# Shaping a minibinder for ribosomal protein uL24

The target is large ribosomal subunit protein uL24.

Target sequence: MAAKIRKGDKVIVLSGRDKGRTGEVFEVRPDAGKALVRGINVVKRHQKQTQTQEGGIISKEAPIDLSNIAIVGKDGKPTRVGFKILADGKKVRVAKRSGAEIDG

Starting binder, the first template: GESRRFLRRARRFLRRARRYLRSVPPELSADMQQRFRLVASHFGVDDEEGEEDFEDLDEEELAYMRRIAENFMRDFRRFQRRIRREMRRRRRQ

Computed backbone of the complex, before any changes:
């Protein structure tokens, strides 16, 4: 499981038509190994007009496999995630390549 | 362990993939080159001065990295098959 990726993380897409694009994770589905990323893996559905809704083509994010995304570092490249224990004993996530904190 | 050994093999695969991509006409490989750069960056292969070590990864990160590598290797092998078919087609024309 890619347990390092959390809601709110900025990620970059590693494969598919959206590869190279970035977005914010707004939902993680750990049981399925998937996440929803704002503006990524958007699918279009035709929605019929109803009395309360104007019909037409709607867009929404479809789930994307966690193995197709990675935390993006400050350099805009995919990075691995590690942990660092701060002087006060607090554990924070860091980008492995740079050592930079992700959570702060 | 087995996962770290796999990731080292995956890194070697990525280095071979880089060499292969240099030999493919750019118009046929642009999409795979972008894919390669993203994965290679994650594995530290695009940085020739440093070689990242997988010894400090926990088991969850190892499994995650393994899935990324497996997905790329599968896609790259499909790409290679497609390129071989295309190059055969071009020679017959």
């Amino acid at each position: 499981m890619a347990a390092k990726i959390r809601k709110g993380d900025k990620v970059i897409v590693l494969s598919g038509r959206d590869k190279g694009r970035t977005g914010e994770v707004f939902e993680v589905r750990p049981d399925a190994g998937k996440a929803l990323v704002r503006g990524i893996n958007v699918v279009k559905r035709h929605q019929k007009q109803t009395q309360t809704q104007e019909g037409g083509i709607i867009s929404k994010e479809a789930p994307i496999d966690l193995s197709n995304i990675a935390i993006v570092g400050k350099d805009g490249k995919p990075t691995r995630v590690g942990f660092k224990i701060l002087a006060d004993g607090k554990k924070v996530r860091v980008a492995k390549r740079s050592g930079a904190e992700i959570d702060g | 362990g087995e996962s770290r050994r796999f990731l080292r093999r995956a890194r070697r695969f990525l280095r071979r993939a880089r060499r292969y991509l240099r030999s493919v006409p750019p118009e046929l490989s642009a999409d795979m080159q972008q894919r390669f750069r993203l994965v290679a960056s994650h594995f530290g292969v695009d940085d020739e001065e440093g070689e990242e070590d997988f010894e400090d990864l926990d088991e969850e990160e190892l499994a995650y990295m393994r899935r990324i590598a497996e997905n790329f290797m599968r896609d790259f092998r499909r790409f290679q098959r497609r390129i071989r078919r295309e190059m055969r087609r071009r020679r017959r024309q």

All structures and binding effects described here are computed estimates and would need to be confirmed by experiment.

## Helices 2 and 3 and the loop between them

Step 1. With I68H, the predicted affinity of the binder for the target falls sharply. In the template, I68 on helix 3 rests against target L14 and S67; the mutant cannot be placed on the target with confidence. A polar imidazole ring is probably a poor substitute for an aliphatic side chain beside leucine.

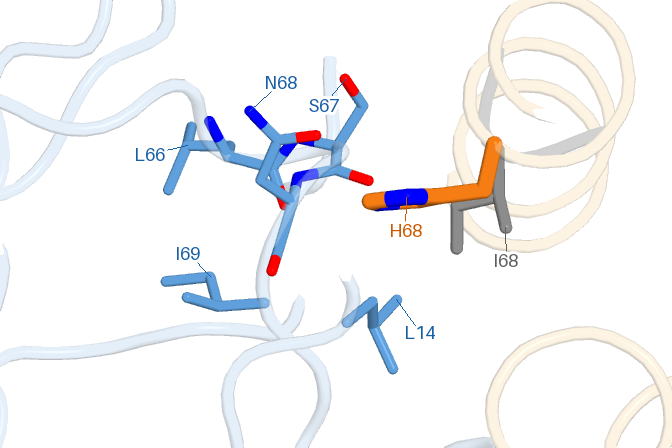
I68H is overlaid on the template's pose near target L14, S67 and N68, with the old side chain gray, the new one orange and target residues blue. Each close-up shows one of several predicted models, with close polar atoms joined by dashes; the text goes by what most predictions agree on, which may be fewer bonds.

Step 2. Introducing R35V and S41K is expected to lower binding greatly. On helix 2, R35 hydrogen-bonds to the backbone of target L14, and S41 makes a backbone hydrogen bond to target R97. No reliable complex emerges for the mutant. The new lysine may be repelled by target K77 and R97, although either mutation could be responsible.

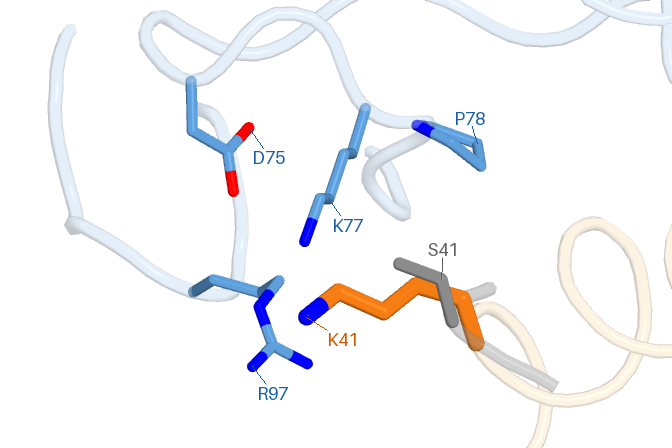
S41K is shown with target D75, K77, P78 and R97.

Step 3. Against the template, Y64I with R67F likely loses heavily on predicted binding. Both original residues touch target S67, and Y64 also hydrogen-bonds to the backbone of target I69. Isoleucine's side chain cannot make that bond, which may partly explain why the mutant finds no convincing position.

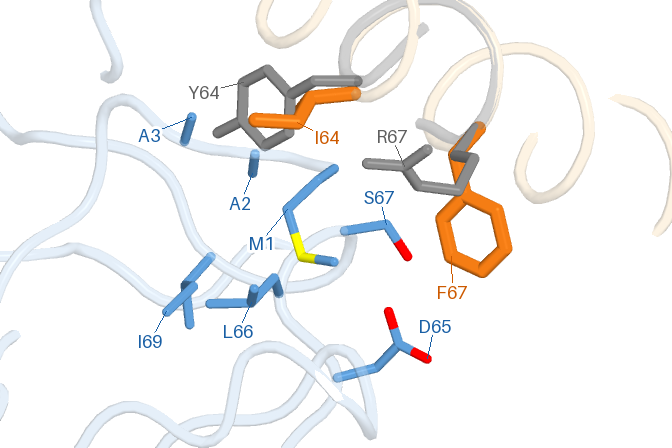
Y64I and R67F are overlaid on the template's pose near target D65, L66, S67 and I69.

Step 4. With E52K, D56T and I68N, computed affinity drops steeply, and the binding mode becomes uncertain. The loop gives up the acids that pair with target R80 and K96, while position 68 again turns polar beside target L14. Either loss could be costly.

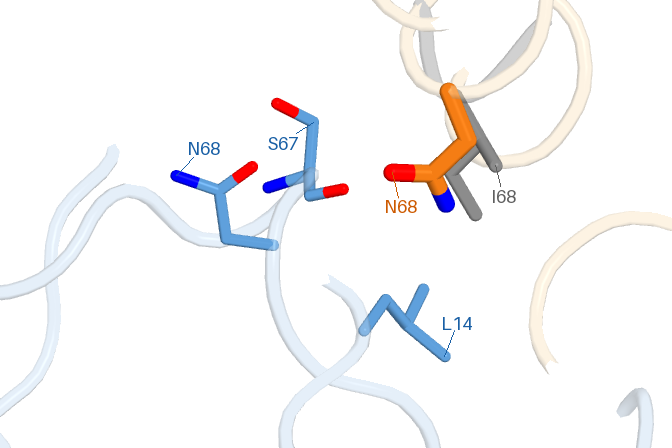
I68N is overlaid on the template's pose beside target L14, S67 and N68.

Step 5. Introducing R35Q is predicted to raise binding. Glutamine keeps the packing against target S15 and K19 but loses the hydrogen bond to target L14, and binder L38 slips away from target G20. Lost contacts do not explain a gain; removing a positive charge beside target K19 might. This mutant becomes the template.

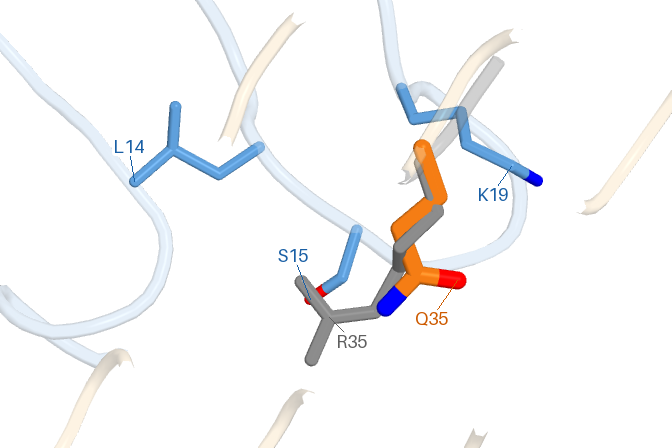
R35Q is shown with target L14, S15 and K19.

Step 6. Against the template, E49K with L57D likely wins on modelled binding. Position 49 has no lasting target contact before or after. L57 lies against target R80, whereas D57 forms salt bridges with both R80 and K96 of the target. Charge pairing is the plausible source of the gain, though L57D is not tested alone. Both mutations are carried forward.

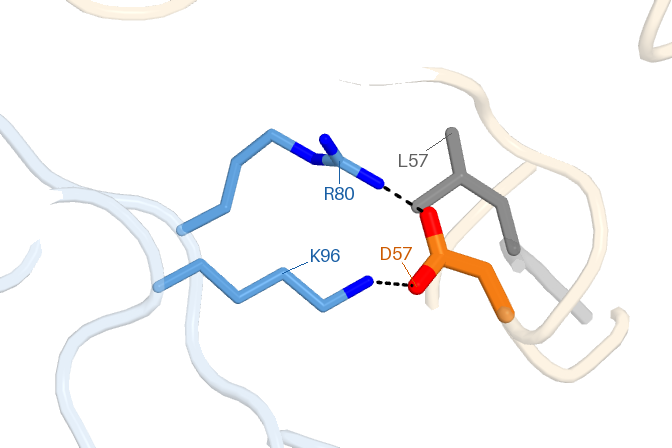
L57D is shown with target R80 and K96.

## Helix 3 and its neighbors

Step 7. With D58E, E61Y and N71L, predicted affinity stays about where it was. E61 only grazes the target, while Y61 packs against target A3, K4 and R80 and hydrogen-bonds to the backbone of V81. However, L71 forfeits a hydrogen bond to target S67, and E58 loses a faint contact with the target's N-terminus. Gains and losses may cancel, and the template is kept, as it is after any tie.

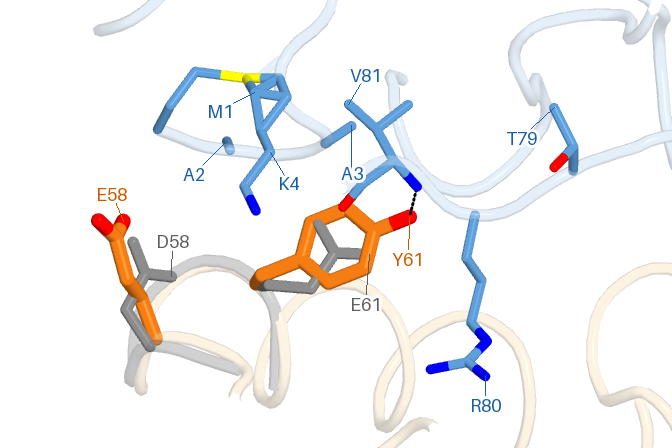
E61Y and D58E are shown with target M1 to K4, R80 and V81.

Step 8. Introducing Q34Y and E61Y is expected to leave binding intact. Y61 again reaches the backbone of target V81. On helix 2, Y34 lies against target K19 and G20 but lacks glutamine's hydrogen bond to the K19 backbone. Added aromatic contact again brings no clear net benefit.

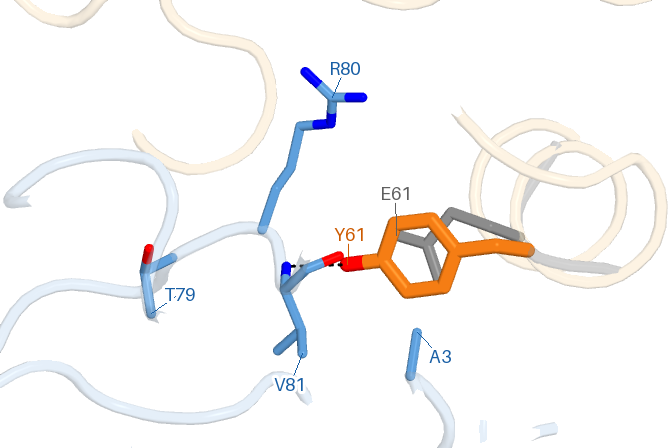
E61Y is shown with target A3, T79, R80 and V81.

Step 9. Against the template, F54H with D75N likely loses on computed binding. Loop residue F54 leans on target R80 and binder D75 brushes target S15; neither replacement holds a contact. Salt bridges appear elsewhere, to target K4 and D65, but apparently do not make up for these losses.

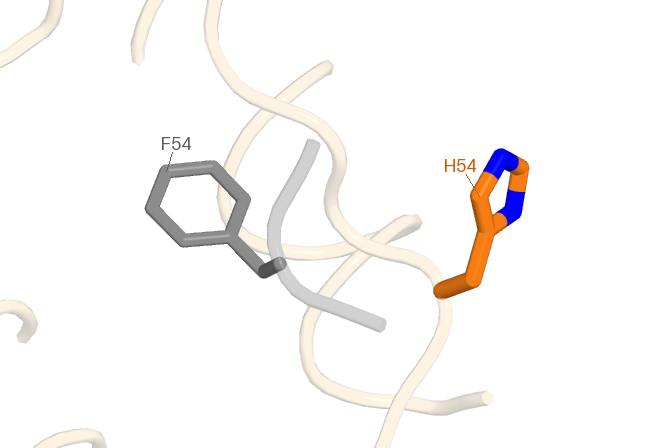
F54H is shown with the old binder overlaid on the new pose and no target residue near enough to draw.

## The packed faces of the helices

Step 10. With Q34K, L38T and Y64F, predicted affinity falls sharply, and no dependable bound structure results. In the template, L38 nestles among target I12, L14, K19 and P78, a largely nonpolar patch that threonine probably fills poorly. K34 also puts a positive charge by target K19, and F64 lacks the hydroxyl for bonding to target I69. Their effects cannot be separated.

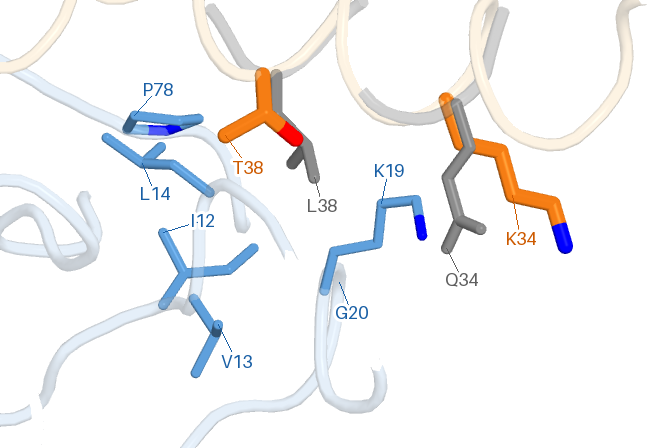
L38T and Q34K are overlaid on the template's pose near target I12, L14, K19 and P78.

Step 11. Introducing V39T and Y64E is predicted to lower binding severely. Position 39 loses only a marginal contact with target L14. E64 scarcely reaches target L66, giving up tyrosine's packing against target S67 and its bond to the I69 backbone. Y64E is the likelier cause, since a carboxylate can neither match the ring's surface nor donate a hydrogen bond.

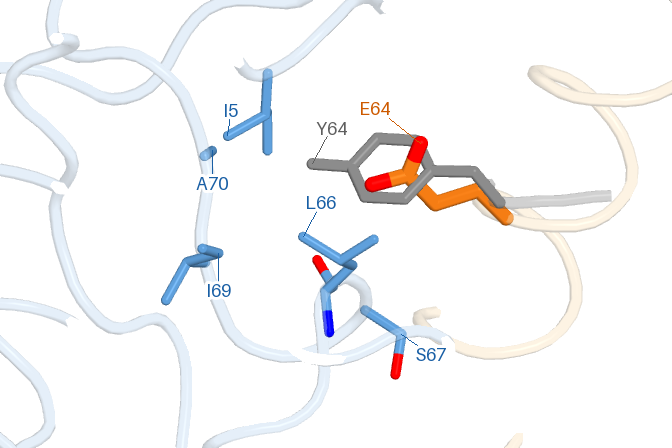
Y64E is shown with target I5, L66, S67, I69 and A70.

Step 12. Against the template, the combination of S41A, H42F and M65Y likely wins on predicted binding. A41 loses serine's side-chain bond to target R97, keeps the backbone bond and adds packing against target K77. F42 occupies histidine's site on target A70, P78, T79 and R80, adding a backbone hydrogen bond to R80. Y65, like methionine, rests on target R80. Less polar residues at 41 and 42 may suit the surface around target P78, but no mutation is isolated. All three enter the template.

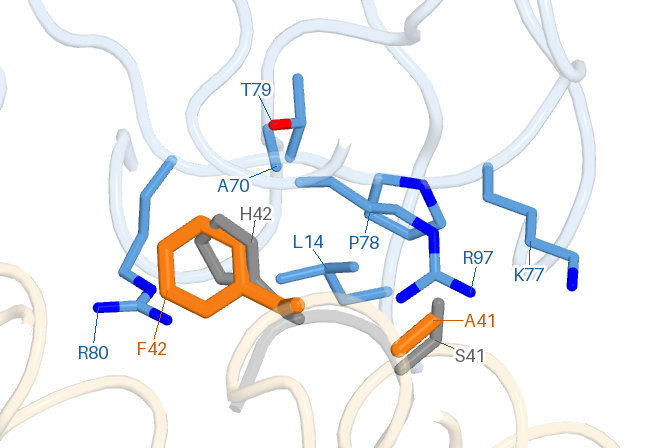
H42F and S41A are shown with target A70, K77 to R80, and R97.

## Around the target's basic patch and N-terminus

Step 13. With E27P and Y65D, modelled affinity is essentially unchanged. Position 27 stays off the target. D65 forms salt bridges with target K4 and R80, and binder E48 and E51 pair with target K77 and R80, respectively, while F42 loses its backbone bond. The contacts seem to rearrange without net gain.

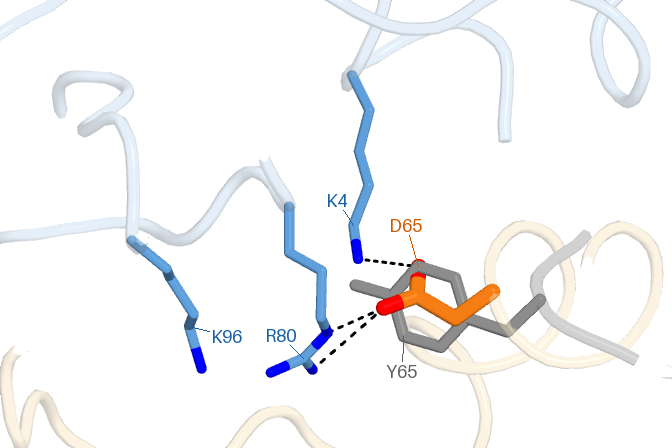
Y65D is shown with target K4, R80 and K96.

Step 14. Introducing G44Q is expected to leave binding much the same. The loop glycine skims target R80 and R97; glutamine hydrogen-bonds to the former and packs against the latter. The cost of ordering a flexible side chain may offset these contacts.

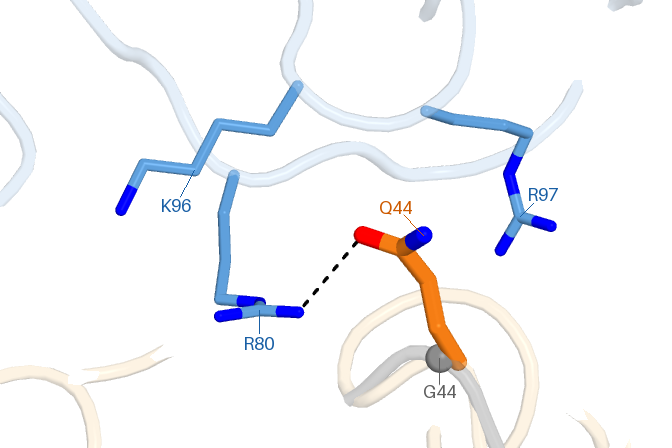
G44Q is shown with target R80, K96 and R97.

Step 15. Against the template, E61D with Y64R likely ties on computed binding. The shorter D61 still touches target K4 but loses the salt bridge. R64 packs against target I5 and L66 and hydrogen-bonds to the backbones of L66 and I69. A long hydrogen-bond donor can apparently stand in for tyrosine.

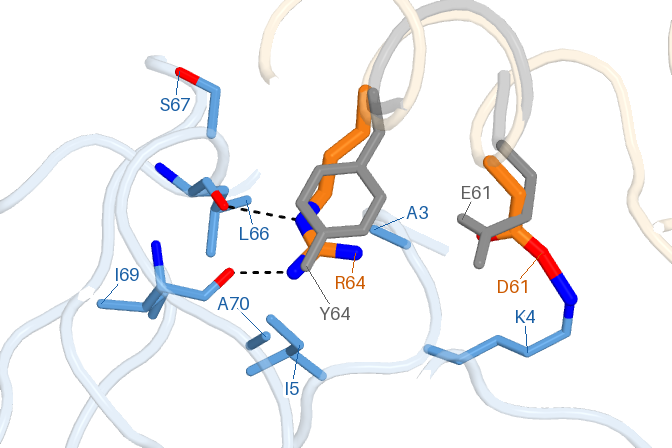
Y64R and E61D are shown with target K4, I5, L66 and I69.

Step 16. With D46E and Q80L, predicted affinity holds steady. D46 pairs with target K77 and R97, and E46 with K77 alone, suggesting that the R97 bridge is dispensable. Binder position 80 remains outside the interface.

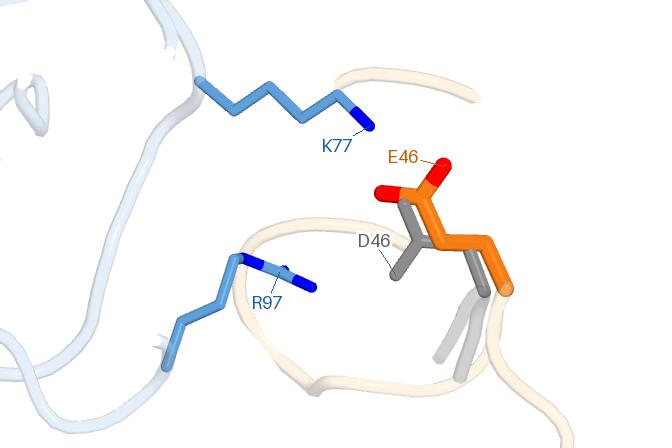
D46E is shown with target K77 and R97.

Step 17. Introducing E60D is predicted to leave binding intact. E60, on helix 3, only brushes target M1, so little is presumably lost when the shorter aspartate falls out of contact.

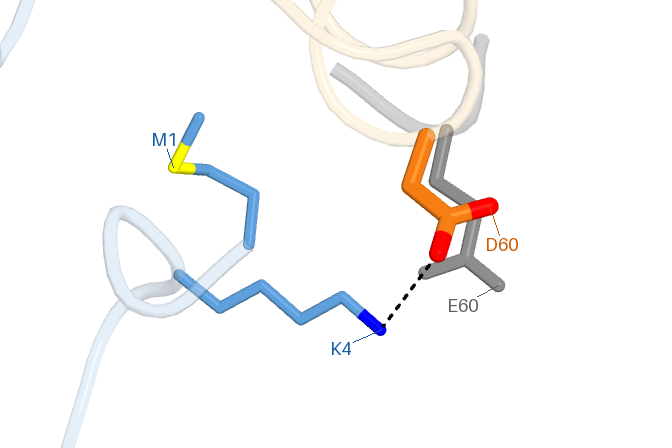
E60D is shown with target M1 and K4.

Step 18. Against the template, D53I likely ties on modelled binding. Loop residue D53 makes a salt bridge with target R80 and a backbone hydrogen bond to target K96; isoleucine keeps neither. New contacts from binder F54 to target K96 and from binder N71 to the backbone of target S67 may compensate.

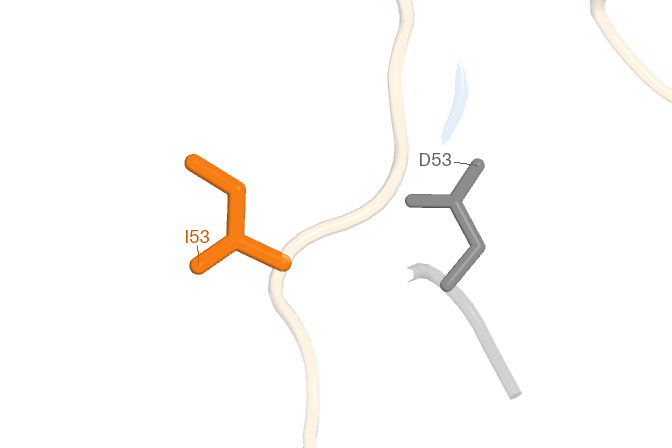
D53I is shown with the old binder overlaid on the new pose and no target residue within drawing range.

Step 19. With D46Y and Y65Q, computed affinity stays about level. Y46 loses the bridges to target K77 and R97, but binder D47 picks up R97, and Q65 still lies against target R80. Neighboring loop acids appear able to cover for one another.

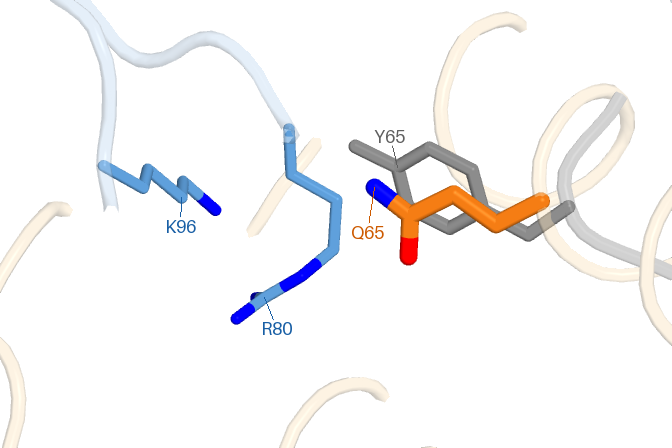
Y65Q is shown with target R80 and K96.

## The whole interface

The best design is the template from step 12, carrying R35Q, S41A, H42F, E49K, L57D and M65Y. Its predicted binding is far better than that of the starting binder, and its interface is modelled with confidence.

Final sequence: GESRRFLRRARRFLRRARRYLRSVPPELSADMQQQFRLVAAFFGVDDEKGEEDFEDDDEEELAYYRRIAENFMRDFRRFQRRIRREMRRRRRQ

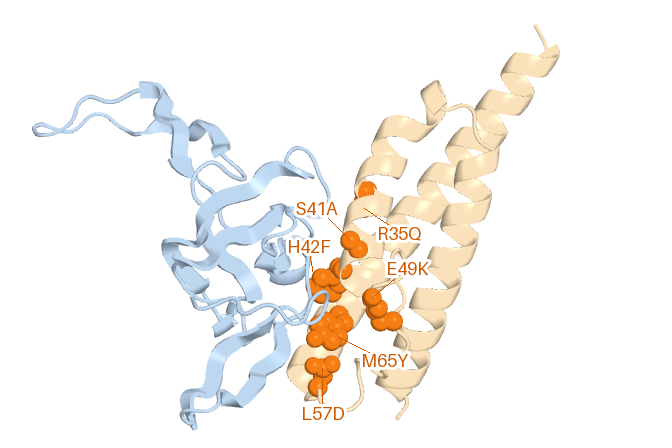
The final complex is shown with the target pale blue, the binder pale orange and side chains that differ from the start as orange spheres.

The predictions favor a nonpolar center, with binder L38 and I68 against target L14, and A41 and F42 around target P78. At binder position 64 they favor a large side chain that packs against target L66 and donates a hydrogen bond to the I69 backbone, as tyrosine and arginine do. Around this center, they favor neutral glutamine at 35 beside target K19, and an acidic loop, including D57, facing target K77, R80, K96 and R97. Binder positions 44, 46, 53, 60, 61 and 65 tolerate substitution.

The predictions argue against a polar residue at 68. On the weaker evidence of combined mutations, they also discourage a small polar residue at 38, loss of the donor at 64, replacement of F54 by histidine, and new lysines directly facing the target's basic residues.